The target was tRNA (adenine(22)-N(1))-methyltransferase from Staphylococcus.

Target sequence: TVCNYLVPGNLADIGSDHAYLPIYAIQHGLITHAIAAEVIKGPFEAATKNVSENQLNDVIDVRLGDGLSVLRQNASIHNITICGMGGPLIARILKEGRIHVTNGPRLILQSNIQTEVLRYTLRTLNYQNIEEVIMEEKGHIYEIVVAAHMGHQDHLDKKELKFGPKLLQNKNEIFYKKWR

Starting minibinder sequence: SSSFLANPSERREFARWLAVLVERLADDVRKYRREARDGGDPKLAAYAERVESKARFFEALARLVRELDRRLRAQ

Modelled complex:
């Protein structure tokens, strides 16, 4: 799961929705500090309130901004989570925030559609897909990509980009359901 | 890895937390859709769609964690 893939240290959670993931992760000792990013004022204010009600203001910083721009140059980030978005939007966020991913934070990304676009972008950023999960709920398919920085471009062929290099190694019933 | 979820108490707590999260996100979706209708801001309607998709993802994850718990308890 998303929590299983976090490395100790600091988390940036993009599109954080009340900061639920950062709060849970800190309360359970999975990370030490977090930036919770929101792009819209309402959700930003809701996240700020929730962090305050859980008394975590000193370790969770809620920021208003678009994508990875909230991290600023002095952030030391070990994990980036982006959930509930399509592959192209996640890819855009990572490309526009390239300066924050070239130093190698772990990426935990939940893609709703067009995950092949995301895999292509990860290759151009010198990230390797170290784990992939495919799930279904109410007829909708969800994919998780966990990626680690490797310092050079990974070699993914067309099949691996489309279907997922780790999913191809462990095809399950949901994988076949998606591609039949 | 799976060591975080090897503890039955932590598995069940996580599944309960996910269930609460799904309910709160569902409330957010209803709130944001009402606000979009009242104020006409198309950004908020699109945002609500993303939150709804995230809620469905967490619901799927909760189901997966509960199934894992069932299988490990049967051993």
């Amino acid at each position: 799961t998303v929590c299983n893939y976090l490395v100790p240290g600091n988390l940036a959670d993009i599109g954080s929705d009340h900061a639920y993931l950062p709060i849970y992760a800190i309360q359970h000792g999975l990370i030490t500090h977090a930036i919770a990013a929101e792009v819209i004022k309402g959700p930003f204010e809701a996240a700020t309130k929730n962090v305050s009600e859980n008394q975590l203001n000193d370790v969770i910083d809620v920021r208003l901004g678009d994508g990875l721009s909230v991290l600023r140059q002095n952030a030391s980030i070990h994990n980036i989570t982006i959930c509930g978005m399509g592959g192209p939007l996640i890819a855009r966020i990572l490309k526009e925030g390239r300066i924050h991913v070239t130093n190698g934070p772990r990426l935990i990304l939940q893609s709703n559609i067009q995950t092949e676009v995301l895999r292509y972008t990860l290759r151009t950023l010198n990230y390797q897909n170290i784990e992939e999960v495919i799930m279904e709920e109410k007829g909708h398919i969800y994919e998780i990509v966990v990626a680690a920085h490797m310092g050079h471009q990974d070699h993914l062929d067309k099949k691996e980009l489309k279907f997922g290099p780790k999913l191809l190694q462990n095809k399950n019933e949901i994988f076949y359901k998606k591609w039949r | 890895s799976s060591s975080f979820l090897a503890n039955p108490s932590e598995r069940r707590e996580f599944a309960r937390w996910l269930a609460v999260l799904v309910e709160r996100l569902a409330d957010d979706v209803r709130k944001y859709r009402r606000e979009a209708r009242d104020g006409g801001d198309p950004k908020l309607a699109a945002y609500a769609e993303r939150v709804e998709s995230k809620a469905r993802f967490f619901e799927a994850l909760a189901r997966l964690v509960r199934e894992l718990d069932r299988r490990l308890r049967a051993q």

All structures here were computed models of the binder with its target, so every binding outcome was a prediction rather than a measurement.

## Round 1

Under D28W and K43R, predicted affinity for the target went up sharply. In the binder's first helix, D28 had hydrogen-bonded to target H18. The larger tryptophan lay against target H18 and A46 and hydrogen-bonded to target Y20. In the second helix, R43 settled against target I40, which the lysine had only grazed, and binder Y32 and L44 gained contacts too. Covering more surface with an aromatic ring plausibly helped, although neither mutation was tested alone. Both entered the working design.

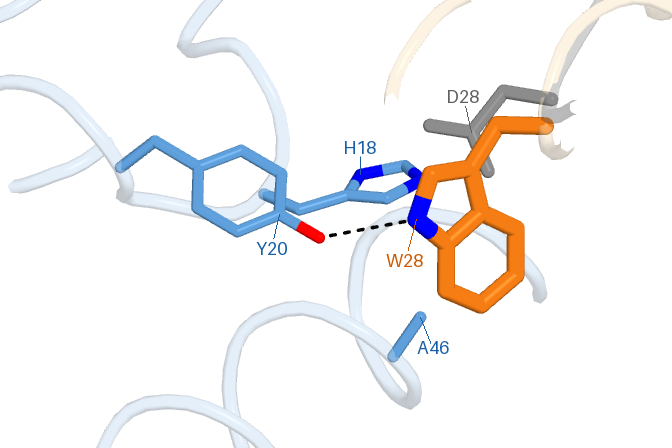
D28W beside target H18, Y20 and A46, with the old side chain in gray, the new one in orange and target residues in blue. In every panel, a dashed line is a polar contact in that particular model; some don't hold up in repeat predictions, and the text doesn't count them.

## Round 2

The variant with L25M, A60T, R63H and L64I seemed, in the models, to bind less strongly than the working design. T60 and I64 preserved their predecessors' contacts around target M135, but H63 lost the arginine's salt bridge to target E137, and M25 gave up contact with target Y20. Histidine is short and mostly neutral, so the missing charge pair was one likely cost. The mutations were dropped.

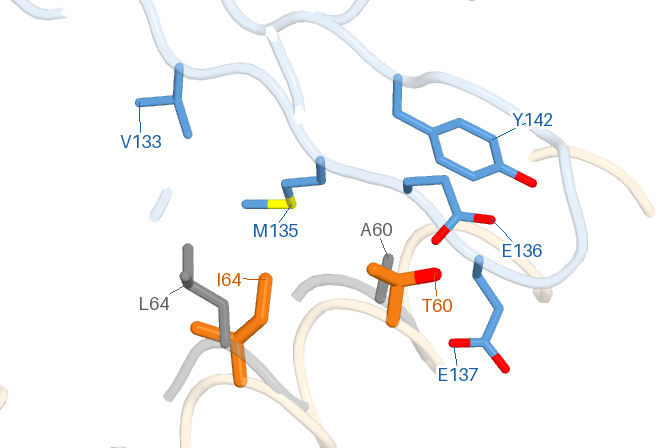
A60T and L64I near target V133, M135 and E137.

## Round 3

With S53G and R63Y, predicted affinity probably sank below that of the working design. Two polar links from the second helix disappeared: the S53 hydrogen bond to target N112 and the R63 salt bridge to target E137. Neither replacement found a lasting partner, and glycine may also have loosened the helix. Neither was kept.

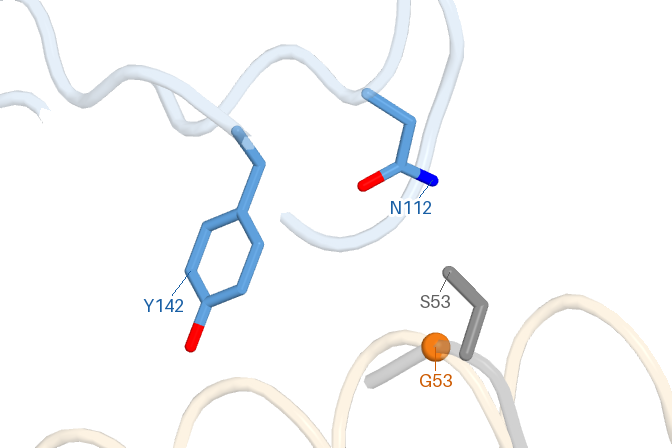
S53G with target N112 and Y142.

## Round 4

Taking on E13M, F57L, F58W and R63K resulted in a predicted loss of binding. Binder F57 had nestled among target Q110, M135, Y142 and I144, whereas the smaller leucine no longer reached M135 or I144. M13 lost the glutamate's hydrogen bond to target Y24. K63 retained the salt bridge and W58 found target V2, but apparently this did not compensate, and the working design stood.

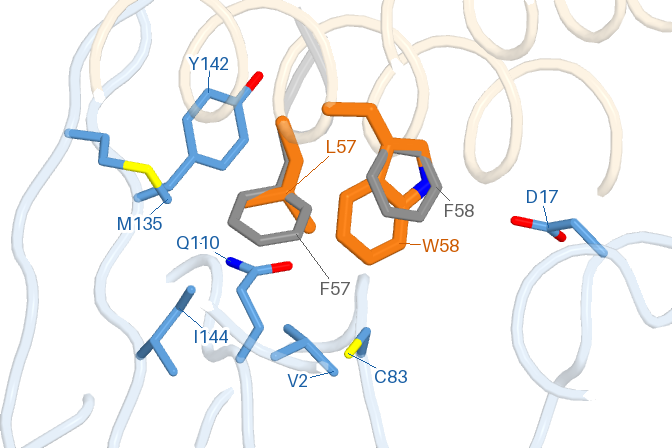
F57L and F58W among target V2, Q110, M135, Y142 and I144.

## Round 5

In terms of predicted binding, S2P, W17F, W28N and S53H presumably left the binder on par with the working design. N28 replaced the tryptophan's broad contact with hydrogen bonds to target D17 and H18, while binder K54 lost its salt bridge to that aspartate. H53 traded target N112 for H140 and Y142, F17 lost target Y20, and P2 only skimmed the surface. Gains and losses may have cancelled, and the set was not adopted.

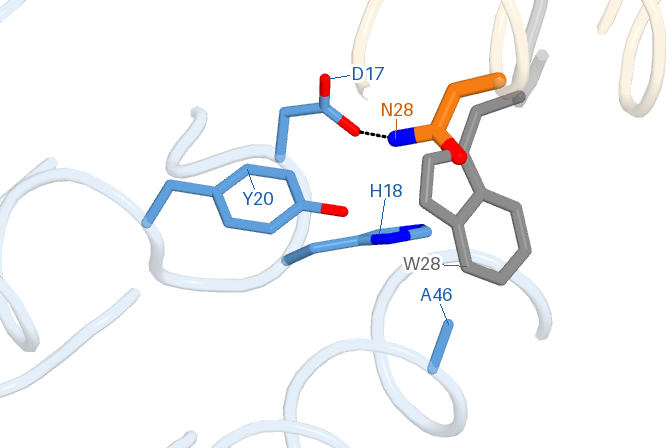
W28N beside target D17, H18, Y20 and A46.

## Round 6

Under F14L and R43V, computed affinity went down. L14 still met target Y24 and V43 still met target I40, although neighboring binder L44 lost touch with target P43. The smaller side chains may have covered their partners less fully, but the contacts offered little explanation. Both mutations were discarded.

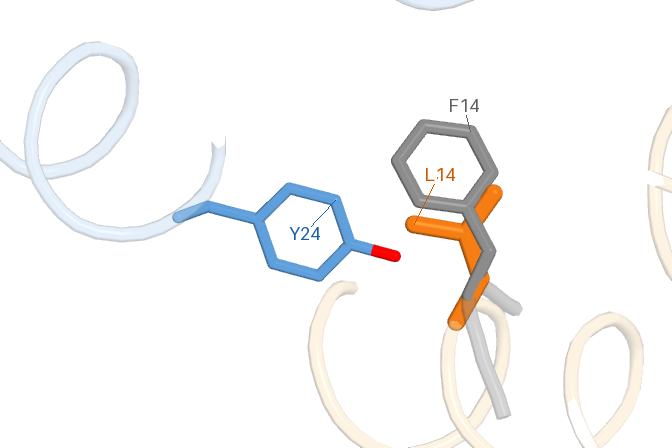
F14L next to target Y24.

## Round 7

The variant carrying E13R, L21R, R43I and Y47G appeared in the predictions to bind far less strongly than the working design, and was set aside. It could not be placed reliably on the target, so its contacts were unknown. Previously, Y47 had hydrogen-bonded to target E38 and covered target I40 and P43, while binder L21 had rested on target Y20. Removing the Y47 ring and putting a charge at a nonpolar contact could both have hurt.

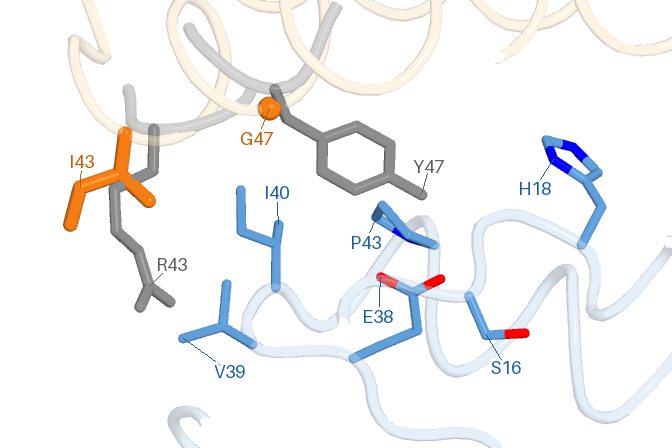
Y47G and R43I with target E38, I40 and P43.

## Round 8

With W17F, R24K, S53H and E59R, modelled affinity probably rose above that of the working design. Binder E59 had sat close to the like-charged target E137. Arginine turned that repulsion into a salt bridge, although it exchanged a favorable pairing with target K138 for a like-charge encounter. F17 fitted against target Y20, L21 and Y24, K24 stayed on target Y20, and H53 again engaged target H140 and Y142.

W17F and S53H had also appeared in the neutral fifth round, a reminder that an outcome belongs to the whole set of mutations. All four were carried forward.

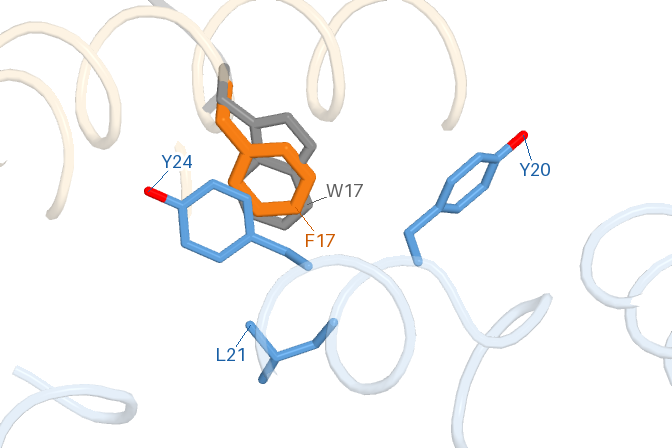
W17F against target Y20, L21 and Y24.

## Round 9

Giving the binder L5T, F14M, Y47W and K54M led to a loss of predicted binding. M54 remained near target D17 and C83 but lacked the lysine's salt bridge to D17 and its hydrogen bond to the target G15 backbone. W47 spread over more surface yet lost hydrogen bonds to target D17 and E38. With contacts at binder positions 5 and 14 unchanged, this acidic patch seemed to prefer polar partners to nonpolar bulk. Nothing was retained.

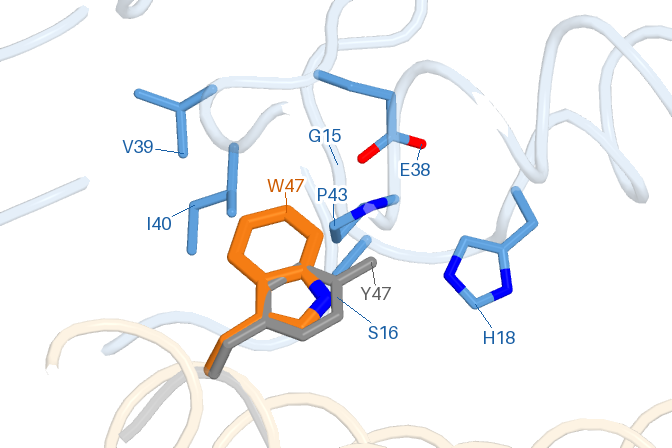
Y47W among target S16, E38, V39, I40 and P43.

## Round 10

For modelled binding, L5A, E10D, F17M and L64K presumably made the binder far inferior to the working design. M17 held on to target Y24 but lost target Y20 and L21, and K64 brought a charge against the nonpolar target V133 and M135. A5 and D10 made only glancing contact. Poorer hydrophobic matching on both helices was a reasonable explanation, and the variant was dropped.

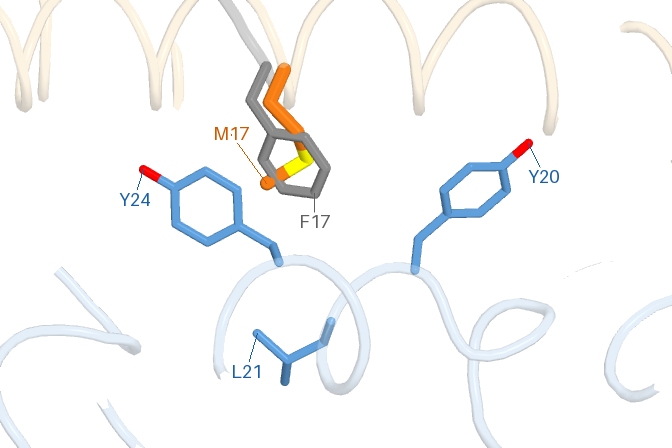
F17M beside target Y20, L21 and Y24.

## Round 11

Under Y32R, R43M, F57M and L61I, predicted affinity fell steeply. R32 abandoned the tyrosine's contacts with target H18 and P43, and M43 let go of target I40. Within the pocket that F57 had filled, methionine reached only target Q110. I61 added contact with target T1, seemingly little return for two aromatic rings. The working design was unchanged.

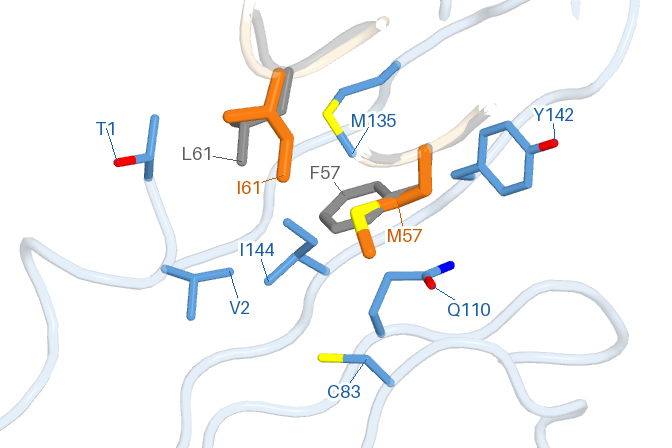
F57M and L61I near target T1, Q110, M135, Y142 and I144.

## Round 12

The L5I, L25P, A60M and R63Q variant seemed by prediction to bind much more weakly than the working design, and was not kept. No dependable bound arrangement emerged, leaving any explanation tentative. Proline at position 25 could have disrupted the first helix, methionine might have crowded the spot where A60 met target M135, and glutamine lacked the charge that paired R63 with target E137.

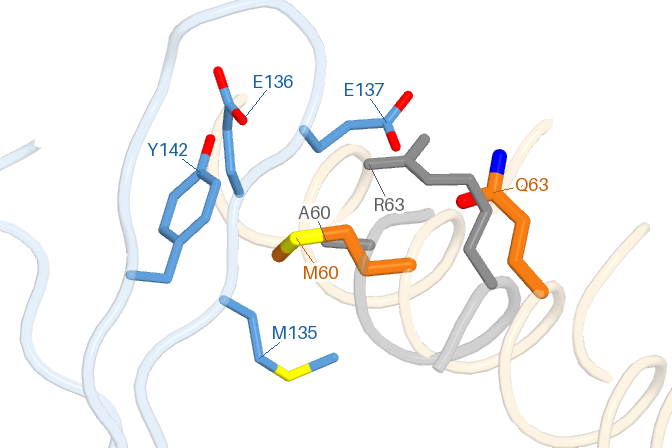
A60M and R63Q with target M135, E136 and E137.

## Round 13

With F4R and F14W, computed affinity probably dropped below that of the working design. In the binder's opening loop, F4 had leaned on target L30, which arginine merely brushed. W14 added a hydrogen bond to target T1 and contact with target C3, but binder F17 lost target L21 and binder L64 lost target M135. The local gains may have been outweighed, and both mutations were left behind.

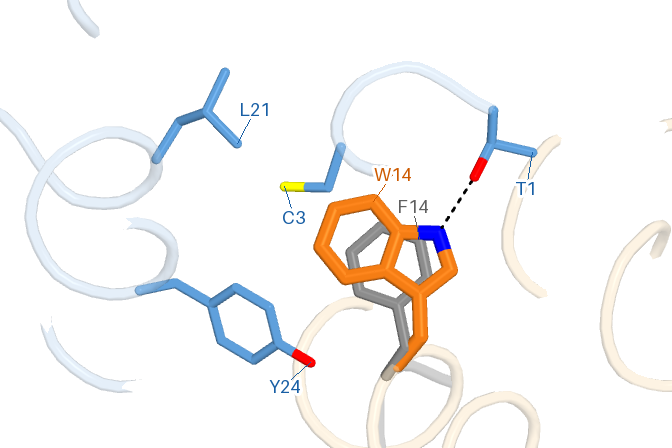
F14W among target T1, C3, L21 and Y24.

## Round 14

Taking on E10D, F17I, K54E and R63Q brought a large predicted loss of binding. E54 hydrogen-bonded to target S16, but placed a negative charge where lysine had paired with target D17. Q63 lost the links to target E136 and E137, I17 retained only target Y24, and D10 had no stable partner. Removing two positive charges that faced acidic residues likely contributed. The set was discarded.

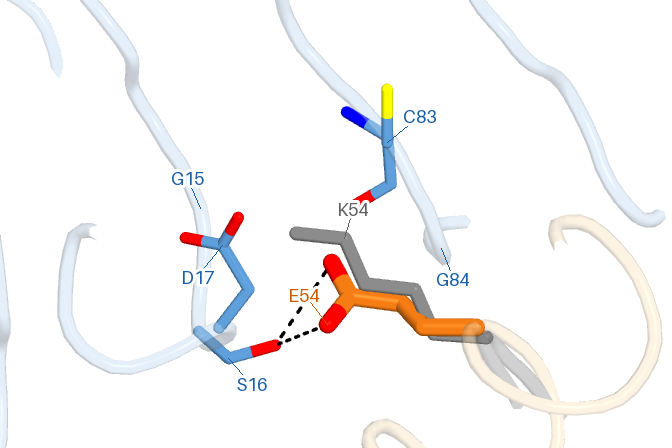
K54E beside target G15, S16, D17 and C83.

## Round 15

In terms of expected binding, F4Y, E13S, V51K and L64H presumably made the binder superior to the working design. V51 had hardly reached target D17, whereas lysine formed a salt bridge with it and hydrogen-bonded to the backbone of target G15 and S16. Y4 kept target L30, extended to target C3, Y24 and H28, and hydrogen-bonded to that tyrosine. S13 hydrogen-bonded to target Y24 as well as H28, while H64 stayed on target M135. The benefit could have come from either region of new polar contacts, and all four mutations joined the working design.

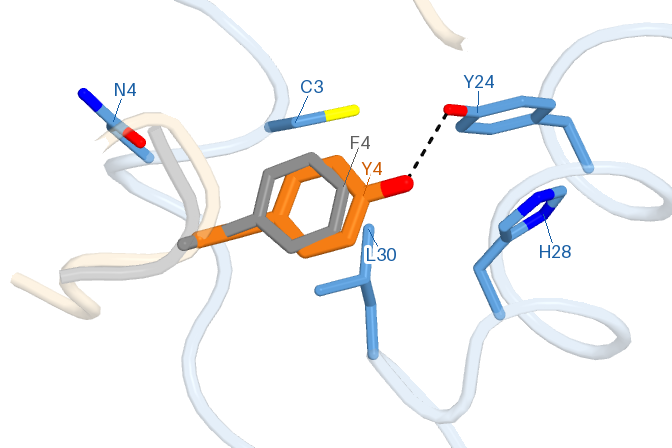
F4Y among target C3, Y24, H28 and L30.

## Round 16

Under Y32I and R56E, modelled affinity went down. I32 lost the tyrosine's hydrogen bond to target H18 and its contact with target P43, much as arginine had in round 11. E56 hydrogen-bonded to target H140 and Y142, but put an acid beside target E137, albeit with target K138 nearby. Either mutation could have been responsible, and neither was kept.

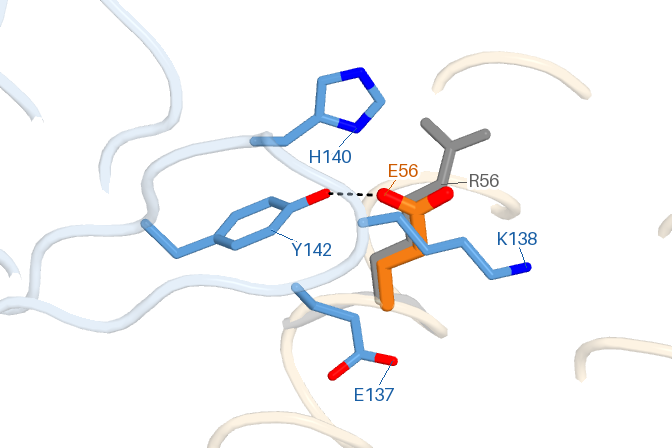
R56E near target E137, K138, H140 and Y142.

## The final design

The best design came from round 15 and was predicted to bind far more strongly than the starting minibinder. It carried D28W and K43R from round 1, W17F, R24K, S53H and E59R from round 8, and F4Y, E13S, V51K and L64H from round 15.

Final sequence: SSSYLANPSERRSFARFLAVLVEKLADWVRKYRREARDGGDPRLAAYAERKEHKARFFRALARHVRELDRRLRAQ

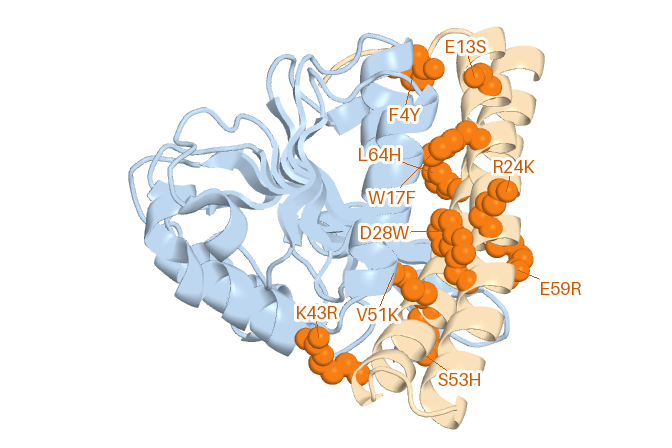
The final complex, with the target in pale blue, the binder in pale orange and side chains that differ from the start as orange spheres.

## What the predictions favored

Because mutations always came in groups, preferences at single positions remained inferences. The predictions favored aromatic side chains across the binder's face: Y4, F14 and F17 around target Y24, W28 and Y32 around target H18, Y47 over target I40 and P43, H53 by target H140, and F57 between target Q110, M135, Y142 and I144. They also favored positive charges opposite the target's acids, with binder K51 and K54 at D17 and binder R59 and R63 at E137. A small polar residue at binder position 13 and a long arginine at 43 supported this arrangement.

The changes to avoid, by the same predictions, were replacing the rings at binder positions 14, 17, 32 or 57 with nonaromatic side chains, removing the positive charge at 54 or 63, introducing charge at the nonpolar contacts of 21 or 64, and putting glycine or proline within a helix. Size alone was not rewarded: tryptophan accompanied a predicted gain at 28, but losses at 14, 47 and 58.